The starting design was a helical minibinder of 93 residues directed against an ABM domain-containing protein.

Target sequence: MSVVRIVRFKADPADTEEMLVRRAAMVDVVRAKVPGLVEARLSRLEDGTWMDQWHYRTPEDAAAAVADADRHPEVRAAFALVTDPVGEMAEIVDVR

Starting design: SREARRERREARREARELRREYRELYRETREARRELGLEGDRELRDAYIDIQFNLNIAVPLLERTGDPDELERYEARLEEFRAIHERRVAAGR

The binder lay with its second helix across a face of the target formed by helices, strands and a loop. Binder residues I49, F53 and I57 gathered around the target's F79, while R73, R77 and E80, on the third helix, formed salt bridges with the target's D68, D70 and R71. All structures and outcomes described here were computed, and none was tested experimentally. Each round introduced one mutation into the parent sequence, the best design up to that point.

## Round 1: N56→Y

Binder N56, on the second helix, rested against the target's P85 and hydrogen-bonded to its backbone. Mutation to tyrosine was predicted to be neutral, and the parent sequence was retained. The ring still touched P85, perhaps compensating for the lost hydrogen bond.

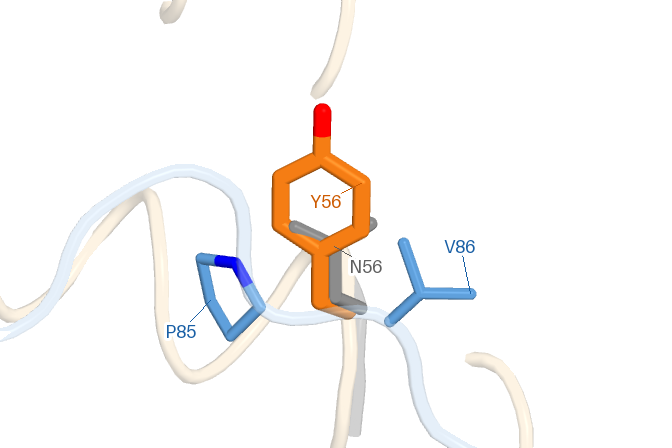
N56→Y beside target P85 and V86, with the old side chain in gray, the new one in orange and target residues in blue. The close-ups each come from a single predicted structure, whose polar contacts are dashed; only those that persist from model to model count as bonds in the text.

## Round 2: I57→V

The neighbouring I57 contacted the target's V7 and F79. With valine in its place, the design ranked about the same and was not kept. The shorter side chain met target R5 instead, and binder Y26 gained a hydrogen bond to target D84, so losses and gains may have balanced.

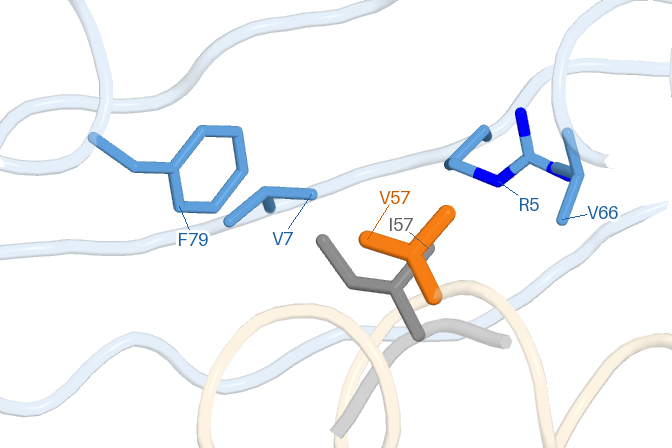
I57→V with target R5, V7, V66 and F79.

## Round 3: A58→I

A58, also on the second helix, only grazed the target's V66. Isoleucine here ranked far worse and was discarded. The complex could no longer be modelled with confidence, possibly because a branched side chain needed more room than this position offered.

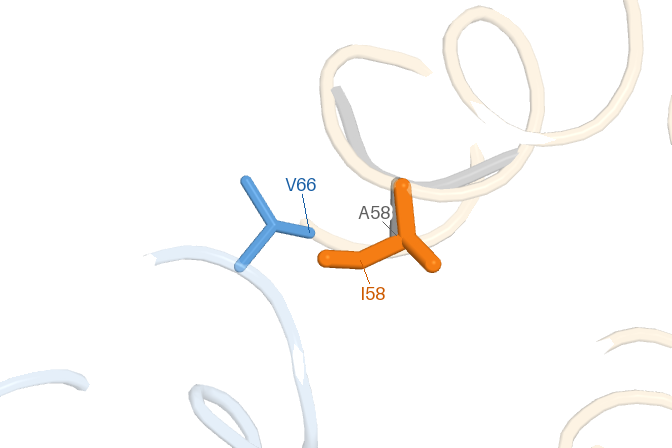
A58→I, overlaid on the parent's pose, near target V66.

## Round 4: R73→Q

On the third helix, R73 formed salt bridges with target D68 and D70 but also lay near the like-charged R71. Replacing it with glutamine was predicted to be neutral, leaving the parent unchanged. Q73 made no lasting contact with the target, which suggested that these salt bridges contributed little overall.

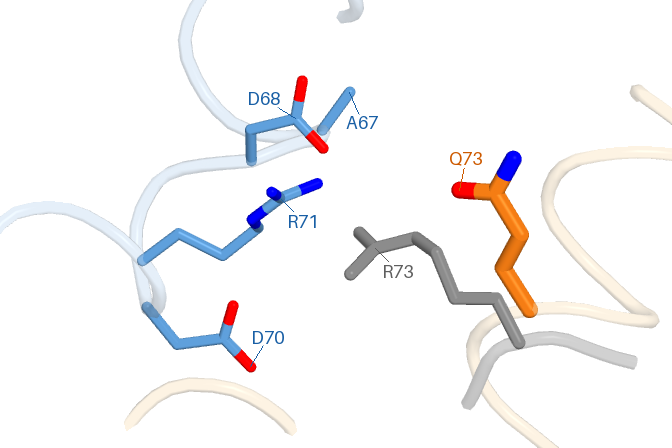
R73→Q with target D68, D70 and R71.

## Round 5: F53→A

The ring of F53, on the second helix, lay against the target's V66, A69 and F79. Truncation to alanine was predicted to be strongly deleterious and was rejected. No reliable binding pose emerged, probably because a methyl group could not cover the hydrophobic surface that the ring had buried.

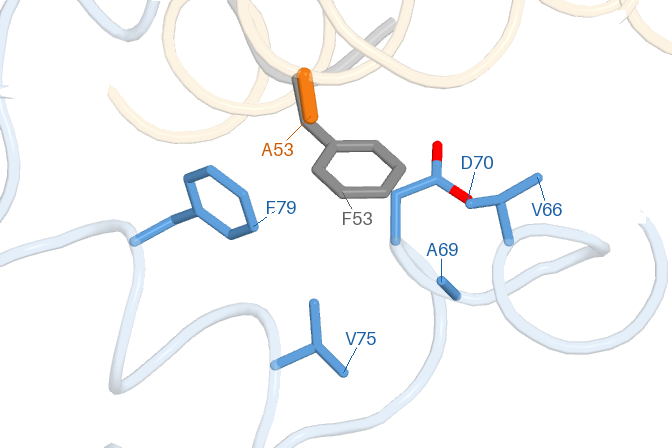
F53→A among target V66, A69, V75 and F79.

## Round 6: I49→E

One helical turn earlier, I49 touched target R76, F79 and A80. The glutamate variant ranked far worse and was dropped. Its placement on the target was uncertain. Although R76 offered a potential charge partner, putting a carboxylate against F79 and A80 probably cost more than any pairing could return.

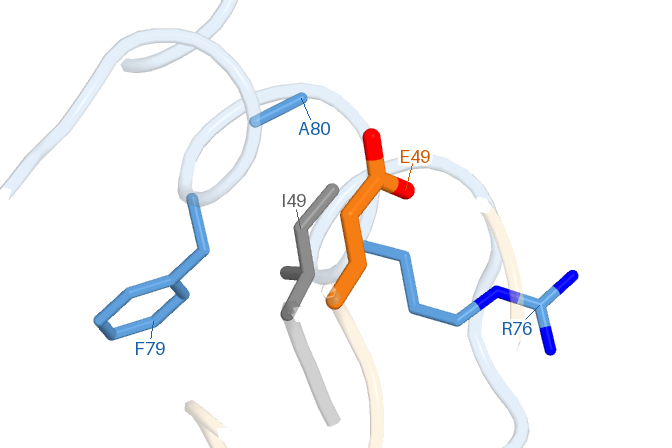
I49→E facing target R76, F79 and A80.

## Round 7: I49→F

The same isoleucine, against target R76, F79 and A80, was next changed to phenylalanine. This mutation was predicted to be neutral and was not carried forward. The ring kept R76 and F79 and reached D70 in place of A80, suggesting that the site could accept a larger nonpolar group without rewarding it.

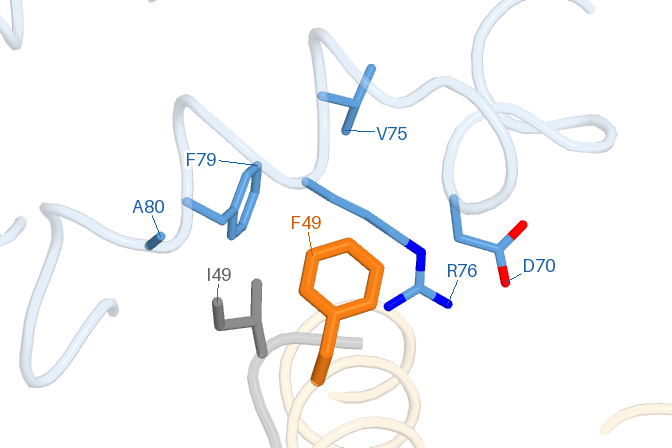
I49→F with target D70, R76, F79 and A80.

## Round 8: Q52→K

Q52, on the second helix, leaned on P85 in the target's loop. With lysine substituted, the design ranked better and became the parent sequence. K52 lay along target F79 and P85 and hydrogen-bonded to the backbone of F79 and V82. Carbonyls at the end of a helix often lack partners, and the lysine amine probably satisfied them, outweighing the loss of binder N56's hydrogen bond to P85.

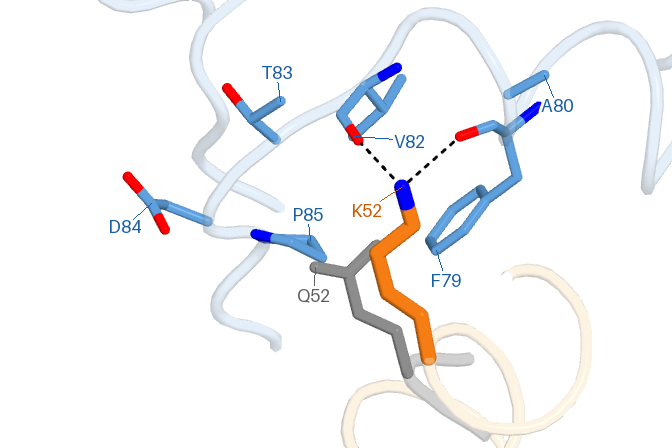
Q52→K with target F79, V82 and P85.

## Round 9: K52→L

The new lysine, bonded to the backbone of target F79 and V82, was then exchanged for leucine. The result ranked far worse, so K52 stayed. Leucine touched only P85 and could donate no side-chain hydrogen bond, supporting the view that the amine mattered more than nonpolar contact alone.

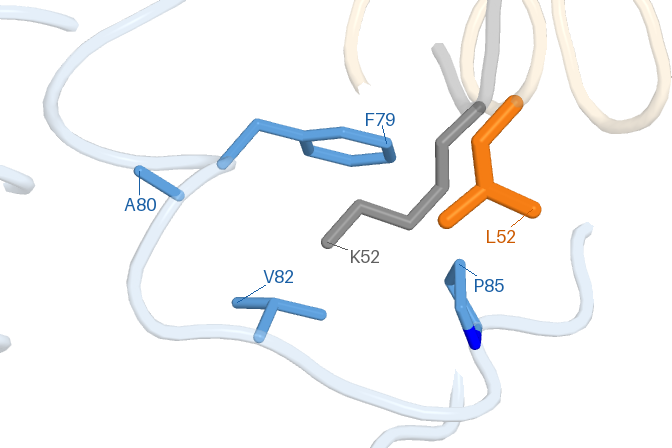
K52→L with target F79, V82 and P85.

## Round 10: N56→V

In the current parent, N56 merely rested on target P85. Mutation to valine was predicted to be beneficial and was adopted. V56 reached the target's V7 as well as P85, its compact, branched shape apparently suiting the space between them. The binder's first helix also engaged: R19 and Y26 hydrogen-bonded to the backbone of target G87 and D84, respectively, and R30 formed a salt bridge with D84. Binder N54 lost its hydrogen bond to target D70.

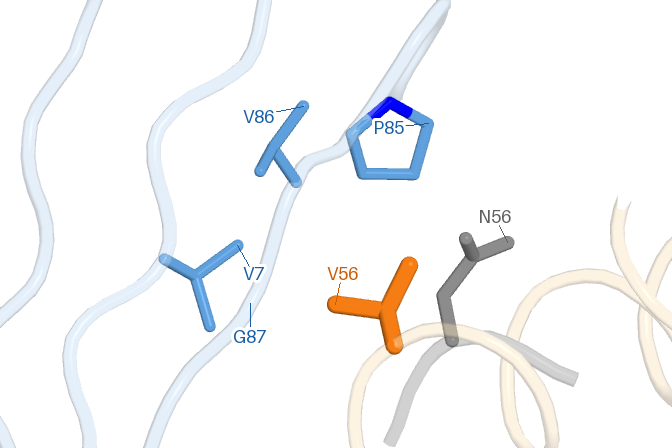
N56→V with target V7, P85, V86 and G87.

## Round 11: P60→Y

Further along the second helix, P60 sat against G87 on a target strand. Tyrosine at this position was predicted to be strongly deleterious and was not kept. The variant had no dependable pose. The large ring may have obstructed close approach to the strand, or removing proline may have altered the helix's shape.

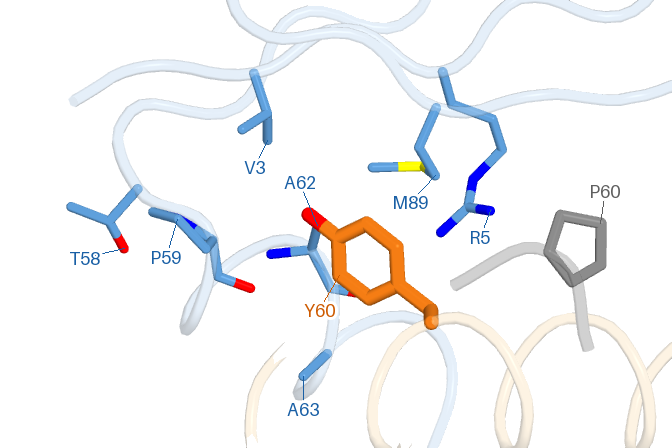
P60→Y, overlaid on the parent's pose, near target V3, R5, P59 and M89.

## Round 12: L61→W

The adjacent L61 nestled among the target's A62, A63, V66 and M89. Enlarged to tryptophan, it ranked far worse, and leucine was retained. W61 reached target P59 but left V66, while binder I57 lost its backbone hydrogen bond to target R5 and binder R64 parted from M89. The indole probably displaced this end of the helix.

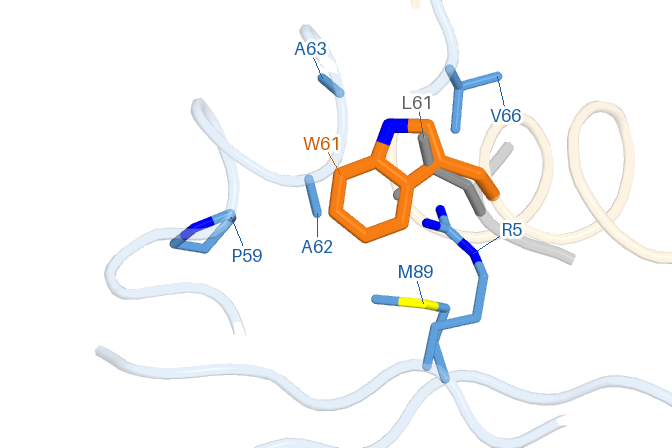
L61→W with target P59, A62, A63, V66 and M89.

## Round 13: I49→Y

I49, now touching target R76 and A80, was mutated to tyrosine. The design ranked worse and was set aside. Y49 kept both contacts, but binder D46 no longer lay against R76, and the salt bridge from binder R77 to target D70 disappeared. Since phenylalanine had been tolerated, the hydroxyl may have been responsible, although the two were tested in different parents.

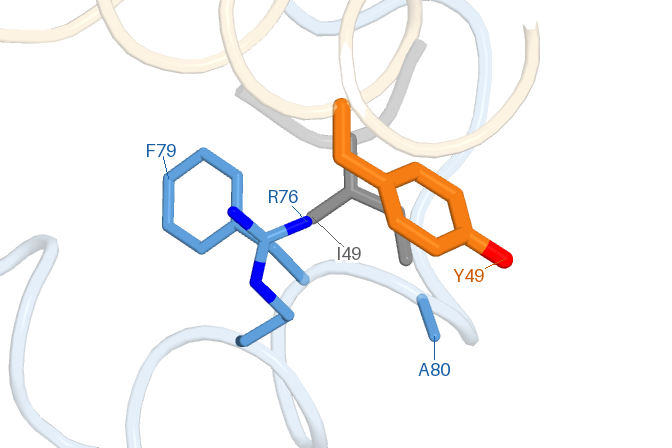
I49→Y with target R76, F79 and A80.

## Round 14: V56→L

V56, between the target's V7 and P85, was lengthened to leucine. This mutation was predicted to be strongly deleterious, so valine remained. L56 lost V7, and binder Y26 lost its hydrogen bond to the backbone of target D84. Shape seemed a likelier cause than size alone, because the larger tyrosine had matched asparagine in the starting design.

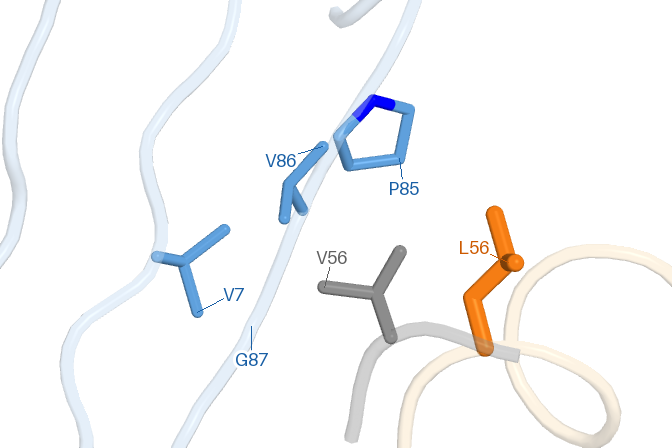
V56→L with target V7, P85, V86 and G87.

## Round 15: R64→F

Late in the second helix, R64 lay against target M89 and hydrogen-bonded to its backbone. The phenylalanine variant ranked better and became the parent sequence. Its ring spread over the target's V3, P59, M89, A90 and E91, and binder V56 gained contact with target F79 and V86. Covering this largely nonpolar patch was probably worth more than the arginine's hydrogen bond.

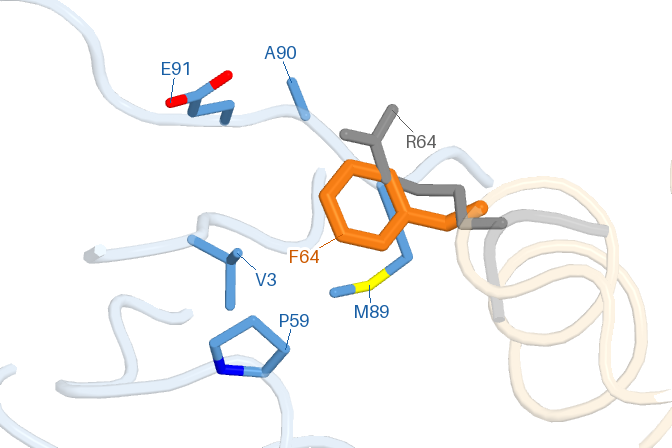
R64→F with target V3, P59, M89, A90 and E91.

## Round 16: R30→Q

R30, on the first helix, formed a salt bridge with the target's D84. A change to glutamine was predicted to be neutral, and the parent kept its arginine. Q30 hydrogen-bonded to the same aspartate, so an uncharged polar partner appeared sufficient.

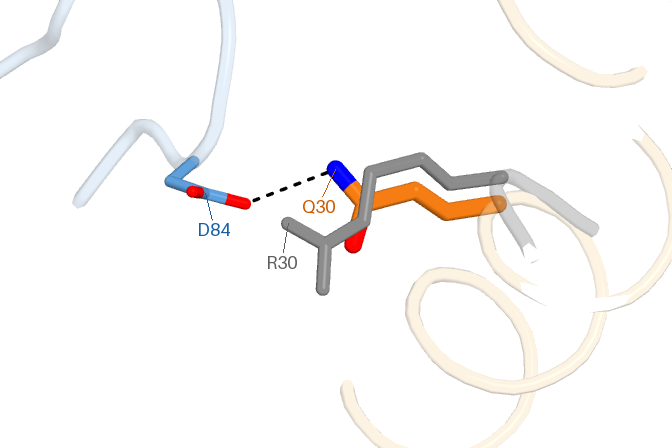
R30→Q beside target D84.

## Round 17: D46→E

Early in the second helix, D46 engaged target R76 through a salt bridge and a backbone hydrogen bond. Glutamate ranked about the same and was not adopted. Both interactions persisted, presumably because the flexible arginine could accommodate the longer acid.

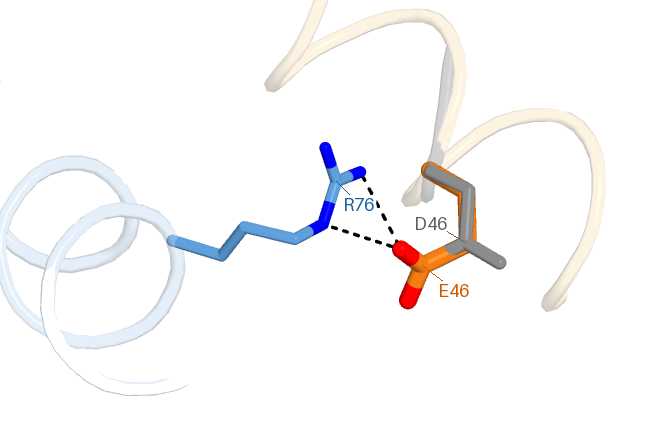
D46→E beside target R76.

## Round 18: V56→T

V56, by now in contact with target V7, F79, P85 and V86, was replaced by threonine. The mutation was predicted to be neutral, and the parent stood. T56 kept all these contacts except V86. Threonine shares valine's branched shape, which again suggested that geometry mattered here more than strict hydrophobicity.

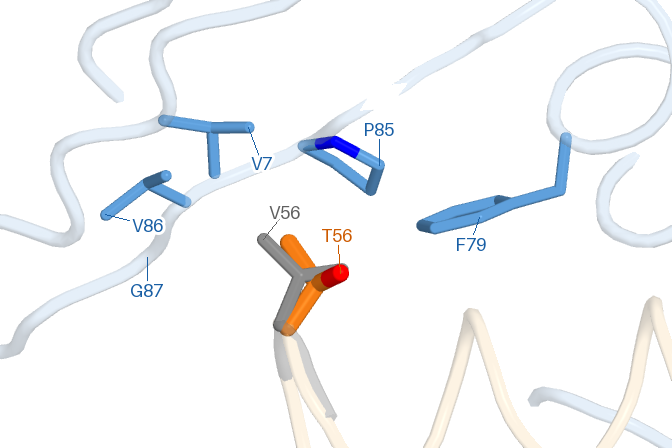
V56→T with target V7, F79, P85 and V86.

## The final design and the target's preferences

The best design combined Q52→K, N56→V and R64→F. It ranked far better than the starting design, and its interface was predicted with confidence.

Final design: SREARRERREARREARELRREYRELYRETREARRELGLEGDRELRDAYIDIKFNLVIAVPLLEFTGDPDELERYEARLEEFRAIHERRVAAGR

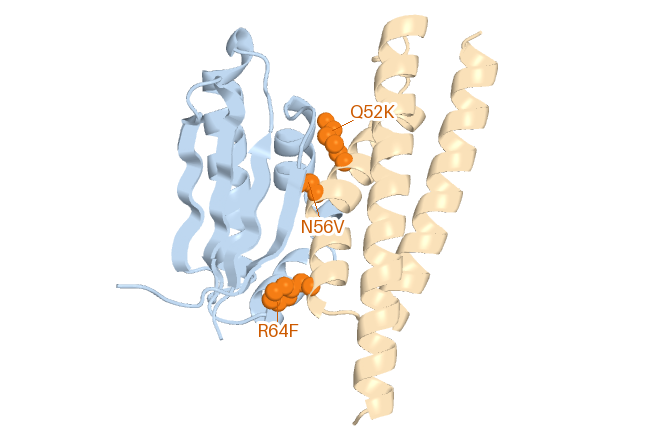
The final complex, with the target in pale blue, the binder in pale orange and the side chains that differ from the start as orange spheres.

The predictions favored an interface carried by the binder's second helix. They supported an aromatic ring at position 53 against target F79 and its neighbours, and another at 64 over the patch around V3, P59 and M89. Position 52 did best with lysine, which reached the backbone of target F79 and V82. Position 56 favored a small β-branched residue, valine or threonine, between target V7 and P85. Nonpolar side chains suited 49 (isoleucine or phenylalanine), 57 (isoleucine or valine) and 61 (leucine).

The polar periphery was more forgiving: either acid at 46 paired with target R76, arginine or glutamine at 30 served target D84, and the salt bridges from 73 appeared dispensable. The predictions argued against glutamate or tyrosine at 49, leucine at 52 or 56, removing the ring at 53, and adding bulk at 58, 60 or 61.